# Mutating a nanobody against a bacterial ferredoxin

The target is a bacterial thioredoxin-like [2Fe-2S] ferredoxin.

Target sequence: MVTIAICVGSSCHLKGAYDIIHQCEETISKLGLRDQVELKGTFCLGKCSQEGVTIVIDDEIETGVTPDNFQRIFKEKVMVKVKED

Starting nanobody, numbered sequentially along the chain: QVQLQESGGGLVQAGGSLRLSCAASGTIRSINLMGWYRQAPGKEREFVAAIKSDGRTEYADSVKGRFTISRDNAKNTVYLQMNSLKPEDTAVYYCAVNARLRDRPSSGFYWGQGTQVTVSS

This is the structural model for those sequences.
């Protein structure tokens, strides 16, 4: 089980956190990963950058996540872990 | 399956108060986070407030001190007490939950249909 925690909160919502949650749910559904990938909300505690949303993939922090780069990050960081199982 | 039912929206004068409720029902094992988002016409949906199962809360800066989020874990219900309402609070308010269902090993996000809040000057 790979866990993706998406930081929610005042600093993150201005950078499109709702869009990232939506894209992540759509990707998990489209690829049939509901039994392999877990999506959680968390509070980022000020770790978000100006240019994107912070997510945590298992224990690895990814900053600067945007709608434009989300699919690349999912492929490089999430799918690799799903395939290792 | 999760169903979210918002209630408590309406029309109110500036300076007034409203209390929103959202009850989650369905095959729920646990709810990690409950919260509220809002969307005004022509704007992106924005975060308002959230509360985690351990009681921690987060508020958008624009509502701090005016809005209070709470949850009733026995009823799987989240509340938003909105005081000192302003015309700029006018929006559709959406309930959101991050939950694990009994028939799935993973959690996901689930969204309500929205309730209109209109604050007149």
């Amino acid at each position: 089980m790979v866990t993706i925690a998406i930081c929610v909160g005042s600093s993150c919502h201005l950078k499109g956190a709702y869009d990232i949650i939506h894209q992540c749910e759509e990707t998990i559904s489209k690829l049939g990963l509901r039994d392999q990938v877990e999506l959680k909300g968390t509070f980022c505690l000020g770790k978000c950058s100006q240019e994107g949303v912070t997510i945590v993939i298992d224990d690895e922090i990814e900053t600067g996540v945007t709608p434009d780069n989300f699919q690349r990050i999912f492929k490089e960081k999430v799918m690799v872990k799903v395939k290792e199982d | 399956q999760v169903q979210l039912q918002e209630s408590g929206g309406g029309l109110v004068q500036a300076g007034g108060s409203l209390r929103l409720s959202c009850a989650a029902s369905g095959t729920i094992r646990s709810i990690n986070l409950m919260g509220w988002y809002r969307q005004a016409p022509g704007k992106e949906r924005e975060f308002v407030a959230a509360i985690k199962s351990d009681g921690r809360t987060e508020y958008a800066d624009s509502v701090k001190g005016r809005f209070t989020i709470s949850r009733d874990n026995a009823k799987n219900t989240v509340y938003l007490q909105m005081n000192s309402l302003k015309p700029e609070d006018t929006a559709v308010y959406y309930c959101a939950v991050n939950a694990r269902l009994r028939d799935r090993p993973s959690s996901g996000f689930y969204w309500g249909q929205g309730t209109q809040v209109t604050v007149s000057s």

Nothing here has been measured: the structures and all effects on binding are a model's predictions.

## Isoleucine in place of Lys52, methionine in place of Phe109

The nanobody's Lys52, in CDR2, rests on the target's Phe43. Its Phe109, in CDR3, lies against target residues Ile21, Leu39, Lys40 and Gly41 and makes a backbone hydrogen bond to Glu25.

This mutant is expected to hurt binding badly, so the starting sequence remains the best design so far. No reliable binding position emerges, and either mutation could be responsible.

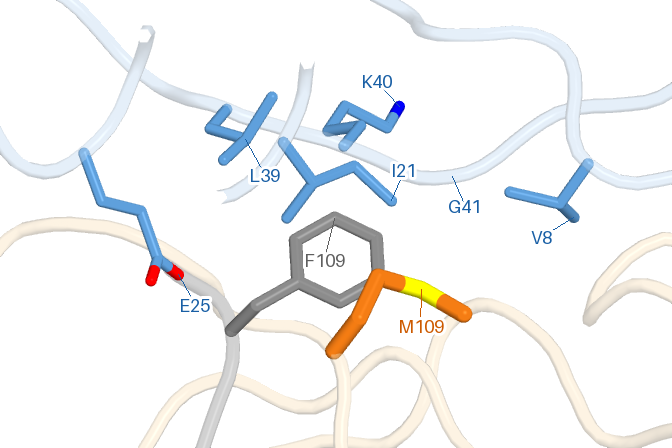
Methionine (orange) in place of Phe109 (gray), with target residues including Ile21, Leu39 and Lys40 in blue. Here and below, any dashes link polar atoms that lie close in one sampled model; a bond that most other predictions lack is treated as absent in the text.

## Methionine in place of Arg56

Arg56, in CDR2, also touches the target's Phe43. Predicted binding hardly moves, and arginine stays. Methionine keeps the contact, suggesting that the ring needs a long side chain beside it more than a charge.

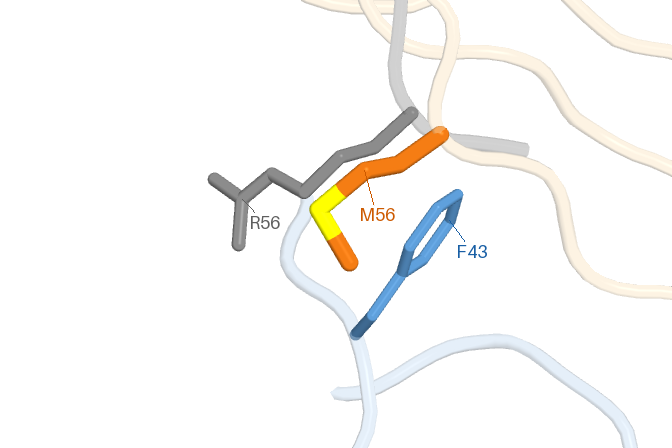
Methionine in place of Arg56, beside target Phe43.

## Methionine in place of Phe109

Now only the nanobody's ring against target Ile21 and Leu39 changes. That is expected to hurt severely, leaving no dependable model of the complex. A flexible methionine probably cannot cover this hydrophobic patch as a flat ring does, which could by itself explain the first mutant.

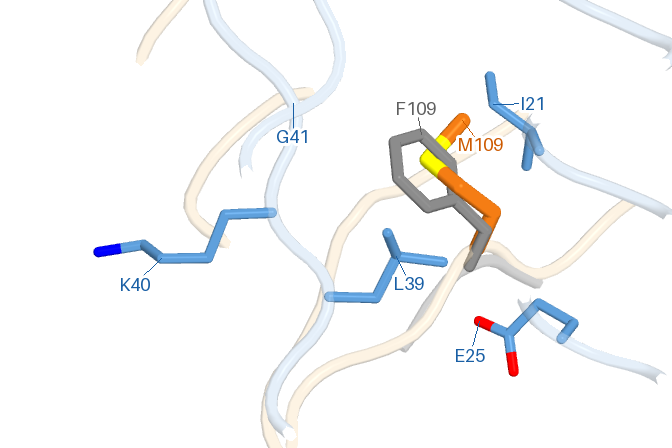
Methionine in place of Phe109, overlaid on the earlier pose near target Ile21 and Leu39.

## Arginine in place of Lys52, lysine in place of Arg104

The nanobody's Lys52 touches target Phe43, while its Arg104 sits near the similarly charged target Arg34. Although both mutations preserve charge, the pair is expected to hurt greatly. The binding position becomes uncertain, so contacts cannot explain why.

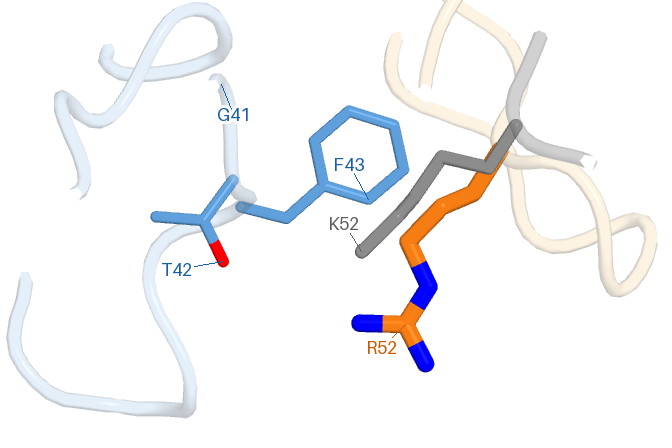
Arginine in place of Lys52, near target Gly41, Thr42 and Phe43.

## Threonine in place of Leu33, isoleucine in place of Ser107

Leu33, in CDR1, covers target Gly41 and Phe43. Ser107, in CDR3, pairs its backbone with that of target Leu39. These mutations are expected to hurt a great deal, and no convincing complex forms. Lost hydrophobic cover or crowding at the backbone pairing could be the cause.

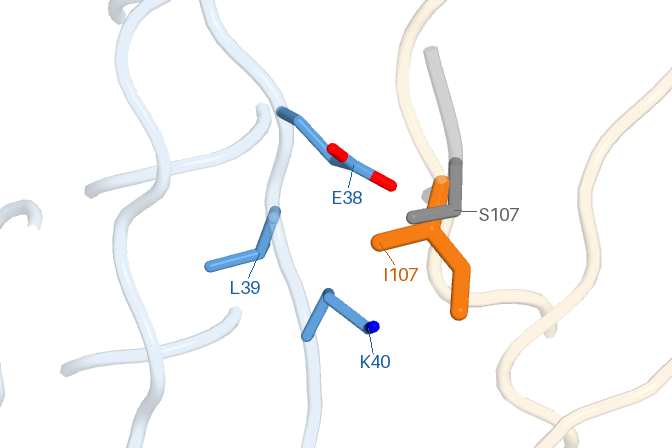
Isoleucine in place of Ser107, overlaid on the earlier pose beside target Glu38, Leu39 and Lys40.

## Phenylalanine in place of Tyr59, lysine in place of Gly108

The nanobody's Tyr59 only grazes target Ser10, and its Gly108 brushes target Glu25 and Leu39. The combination is expected to help and becomes the best design so far.

The mutated positions offer little explanation: Phe59 remains peripheral, and Lys108 brings a positive charge near target Arg34. The benefit may lie elsewhere, as the nanobody gains hydrogen bonds from Arg45 to target Tyr18 and from the Ser107 backbone to target Glu38.

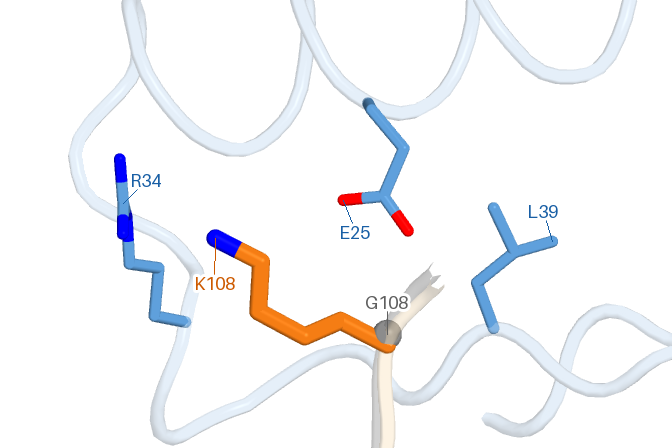
Lysine in place of Gly108, near target Glu25, Arg34 and Leu39.

## Methionine in place of Phe109, beside Lys108

In the updated nanobody, Phe109 still covers target Ile21 and Leu39 through Gly41. Once again, methionine is expected to hurt badly, with no trustworthy binding position. The new neighbor apparently does not relieve the need for the ring.

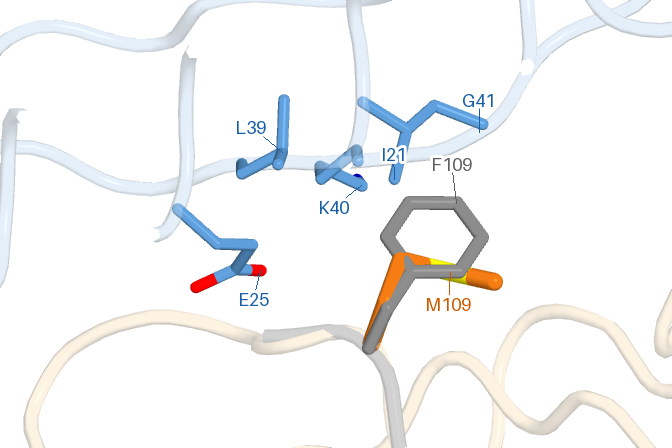
Methionine in place of Phe109, overlaid on the earlier pose by target Ile21, Glu25 and Leu39.

## Tyrosine in place of Arg56

The nanobody's Arg56 lies along target Phe43. Putting a ring here is expected to hurt. Tyrosine still touches Phe43, but may fit less comfortably than flexible arginine or methionine. The nanobody's Arg104 also loses its packing with target Arg34.

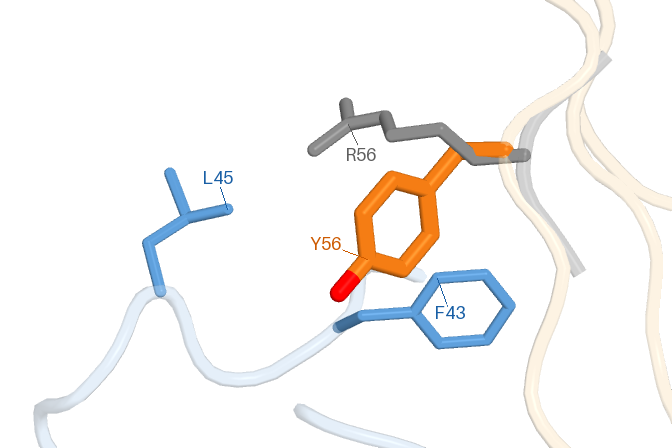
Tyrosine in place of Arg56, near target Phe43 and Leu45.

## Tryptophan in place of Ala50 and Phe109, tyrosine in place of Ile51

In CDR2, Ala50 sits against target Phe43, which Ile51 scarcely reaches. In CDR3, Phe109 covers the patch around target Leu39. Enlarging all three is expected to hurt severely. The nanobody finds no clear position, perhaps because the added bulk does not fit, though no single mutation can be blamed.

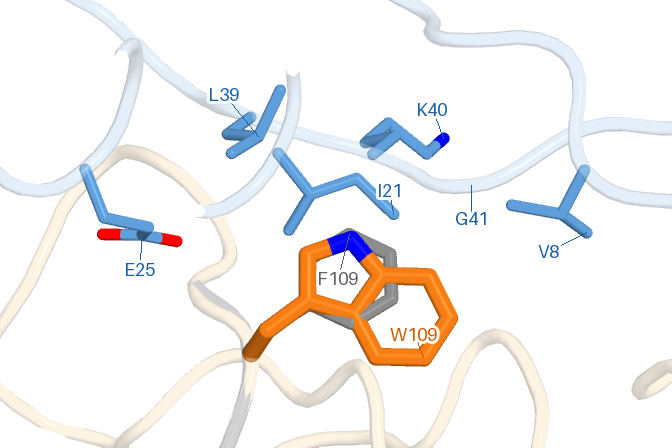
Tryptophan in place of Phe109, overlaid on the earlier pose near target Val8, Ile21 and Leu39.

## Asparagine in place of Ser107

The nanobody's Ser107 hydrogen-bonds to target Glu38 and Leu39 through both backbone and side chain. Asparagine is expected to help, and it is carried forward.

Asn107 gives up the Leu39 bonds but keeps those to Glu38 and adds packing against target Glu38 and Lys40. Its longer polar side chain probably covers more of this strand. Elsewhere, the nanobody's Lys52 gains a hydrogen bond to the backbone of target Gly41.

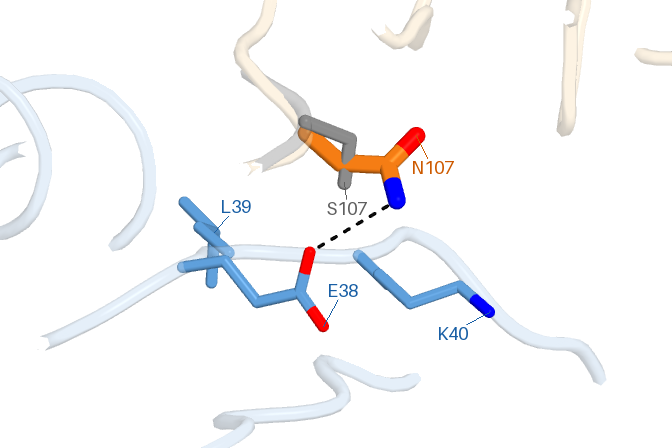
Asparagine in place of Ser107, beside target Glu38, Leu39 and Lys40.

## Tryptophan in place of Arg56, asparagine in place of Arg100, lysine in place of Pro105

On the nanobody, Arg56 touches target Phe43, Arg100 forms a salt bridge with target Glu38, and Pro105 rests on target Met1 and Asp35. Changing them together is expected to hurt greatly. With three contact sites altered and no reliable complex, the cause remains open.

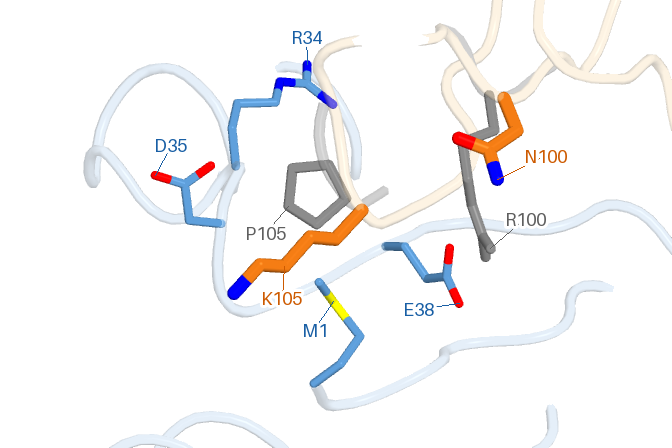
Lysine in place of Pro105 and asparagine in place of Arg100, overlaid on the earlier pose near target Met1, Asp35 and Glu38.

## Methionine in place of Lys52, tyrosine in place of Asp103, glycine in place of Ser106

The nanobody's Lys52 contacts target Gly41 and Phe43, while its Asp103 has no steady partner. Its Ser106 touches target Met1 and Glu38 and hydrogen-bonds to the backbone of target Arg34. This trio is expected to help, and all three join the best design so far.

Met52 lies against target Thr42 and Phe43, Tyr103 has no lasting contact, and Gly106 makes very little. The nanobody's Asn107 regains backbone pairing with target Leu39, although Arg100 loses its salt bridge. Hydrophobic packing at 52 or a more pliable CDR3 could explain the gain, but their contributions cannot be separated.

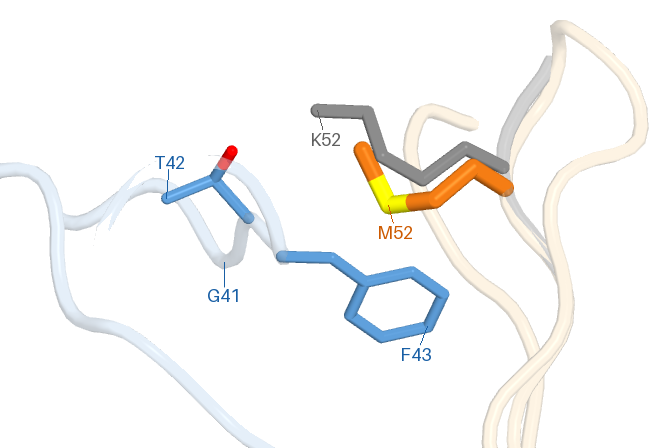
Methionine in place of Lys52, near target Gly41, Thr42 and Phe43.

## Glycine in place of Arg56

This mutation removes a nanobody side chain that flanks target Phe43. It is expected to hurt. Glycine hardly reaches the ring, and the nanobody's Asn107 loses a hydrogen bond to target Glu38. Packing from position 56 seems to matter.

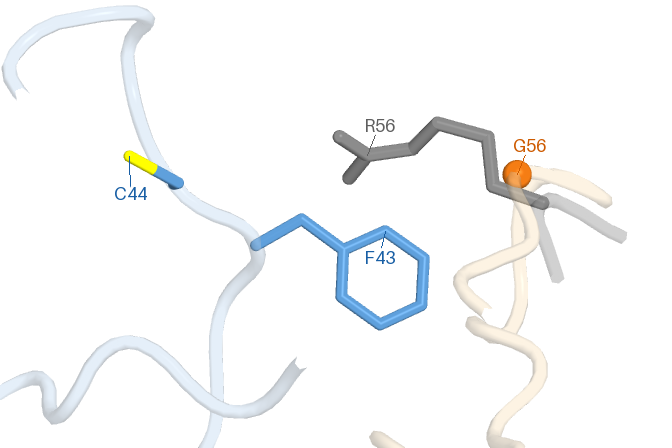
Glycine in place of Arg56, near target Phe43 and Cys44.

## Arginine in place of Ala50, methionine in place of Arg56

Both original CDR2 residues touch target Phe43. The mutant is expected to hurt badly and yields no credible binding position. Since Met56 alone is neutral in the starting design, suspicion falls on a large, charged arginine crowding alanine's space.

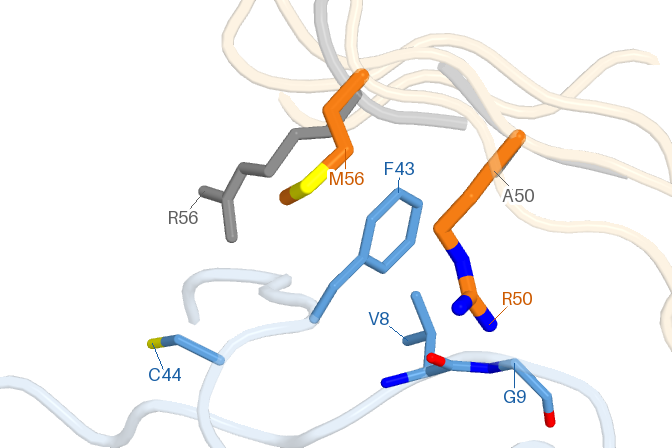
Arginine in place of Ala50 and methionine in place of Arg56, overlaid on the earlier pose near target Gly9 and Phe43.

## Isoleucine in place of Leu33, leucine in place of Gly106

The nanobody's Leu33 meets target Gly41 and Phe43, and its Gly106 skims target Met1 and Glu38. Replacing both is expected to hurt severely, leaving the complex ill defined. Altered branching at 33 and extra bulk at 106 are both plausible causes.

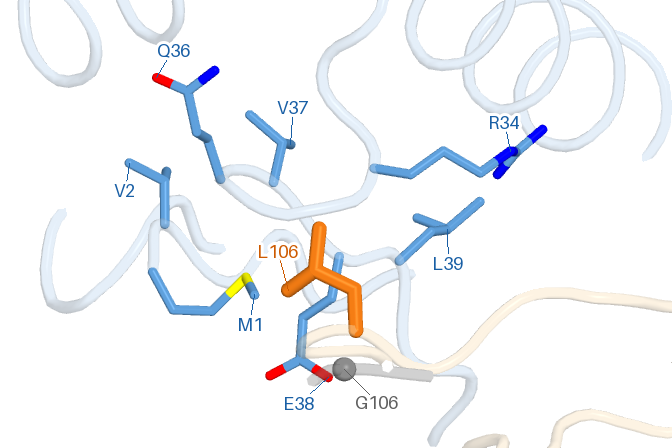
Leucine in place of Gly106, overlaid on the earlier pose near target Met1, Arg34 and Glu38.

## Tyrosine in place of Met52

Met52, in CDR2, rests on target Thr42 and Phe43. Tyrosine here is expected to hurt greatly.

It keeps both contacts and even hydrogen-bonds to both backbones. However, the nanobody's Ala50 loses touch with Phe43, and its Asn107 loses bonds to target Glu38 and Leu39. The rigid ring may gain local contacts by shifting the rest of the interface.

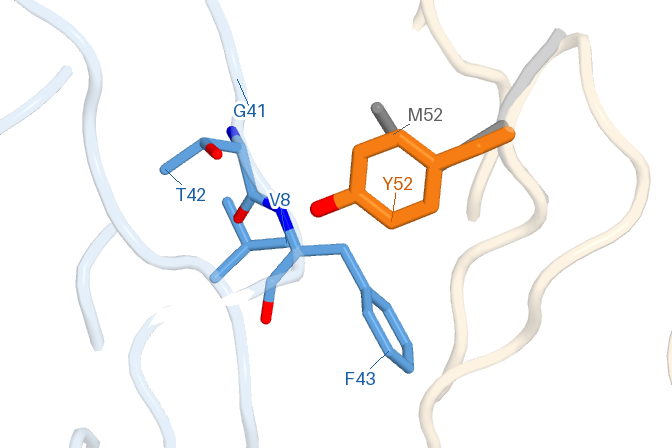
Tyrosine in place of Met52, near target Thr42 and Phe43.

## Isoleucine in place of Leu33, leucine in place of Asn107, serine in place of Lys108

On the nanobody, Leu33 covers target Gly41 and Phe43, Asn107 bonds to target Glu38 and Leu39, and Lys108 leans on target Glu25 and Arg34. The combination is expected to hurt a great deal.

Ile33 trades Phe43 for target Thr42, and Leu107 keeps its backbone bonds but loses the side-chain bond to Glu38. These losses may outweigh Ser108's new hydrogen bond to Arg34 and the return of the nanobody's Arg100 salt bridge.

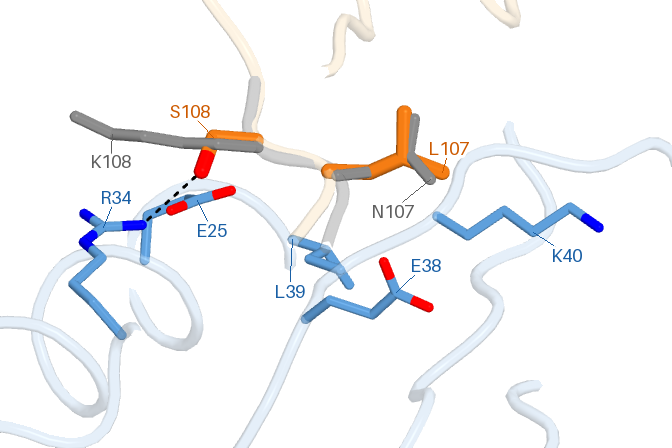
Leucine in place of Asn107 and serine in place of Lys108, near target Arg34, Glu38 and Leu39.

## Phenylalanine in place of Asn98, valine in place of Pro105, aspartate in place of Asn107

In CDR3, Asn98 hydrogen-bonds to the backbone of target Leu39 and Gly41, Pro105 touches target Met1 and Asp35, and Asn107 bonds to target Glu38 and Leu39. This mutant is expected to hurt badly, with no dependable placement. Phenylalanine cannot make Asn98's side-chain bonds, and aspartate may repel Glu38, but neither is tested alone.

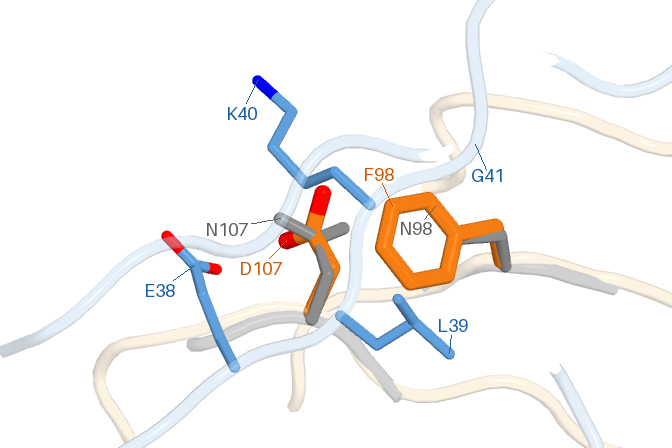
Aspartate in place of Asn107 and phenylalanine in place of Asn98, overlaid on the earlier pose along target Glu38 through Gly41.

## Methionine in place of Glu58, lysine in place of Gly106

The nanobody's Glu58 borders target Phe43, and its Gly106 lightly brushes target Met1 and Glu38. Together, the mutations are expected to hurt severely.

Met58 touches target Gly9 and Phe43, and Lys106 spreads across target Met1 and Asp35 through Glu38. Yet the nanobody's Pro105 loses target Asp35, and its Lys108 leaves target Arg34. A long residue at 106 may displace the loop, though Met58 could share the blame.

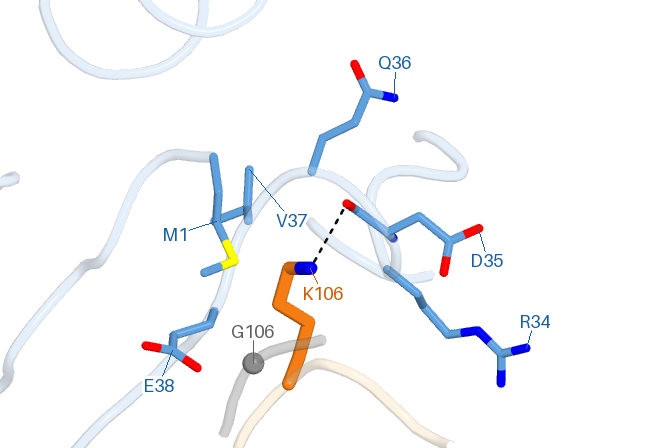
Lysine in place of Gly106, near target Met1 and Arg34 through Glu38.

## The final design

The best design overall has methionine in place of Lys52, phenylalanine in place of Tyr59, tyrosine in place of Asp103, glycine in place of Ser106, asparagine in place of Ser107 and lysine in place of Gly108. Together they are expected to help greatly relative to the start, and the interface is modelled with confidence.

Final sequence: QVQLQESGGGLVQAGGSLRLSCAASGTIRSINLMGWYRQAPGKEREFVAAIMSDGRTEFADSVKGRFTISRDNAKNTVYLQMNSLKPEDTAVYYCAVNARLRYRPGNKFYWGQGTQVTVSS

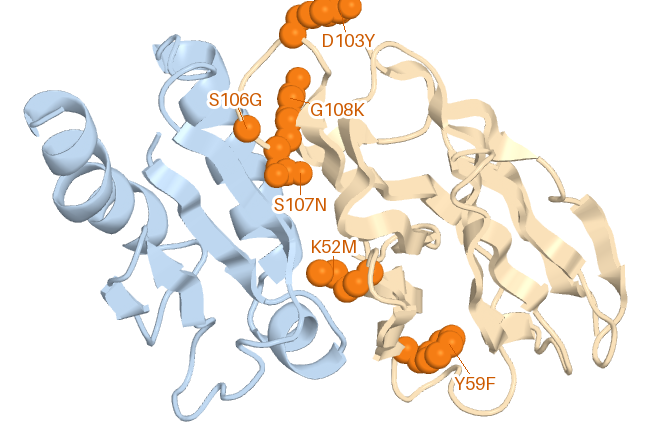
The final complex, with the target pale blue, the nanobody pale orange and side chains that differ from the start as orange spheres.

## What this target wants from a binder

The predictions favor a CDR3 that follows the target strand from Glu38 to Gly41, with Asn98 and Asn107 supplying hydrogen bonds from neutral, polar side chains. Beside them, Phe109 covers target Ile21 and Leu39, and methionine is consistently a poor substitute.

Around target Phe43, they favor the nanobody's Leu33, a small Ala50 and long, flexible side chains at 52 and 56. Framework residues Tyr37, Arg45 and Trp111 surround target Tyr18, and Phe47 meets target Gly9 and His13, though no mutant tests their importance.

The predictions argue against tyrosine at nanobody positions 52 or 56 and glycine at 56. Bulk at 50 or 106 also looks unfavorable, on the weaker evidence of combined mutations. Extra contacts at one position seem to count for little when they disturb the fit elsewhere.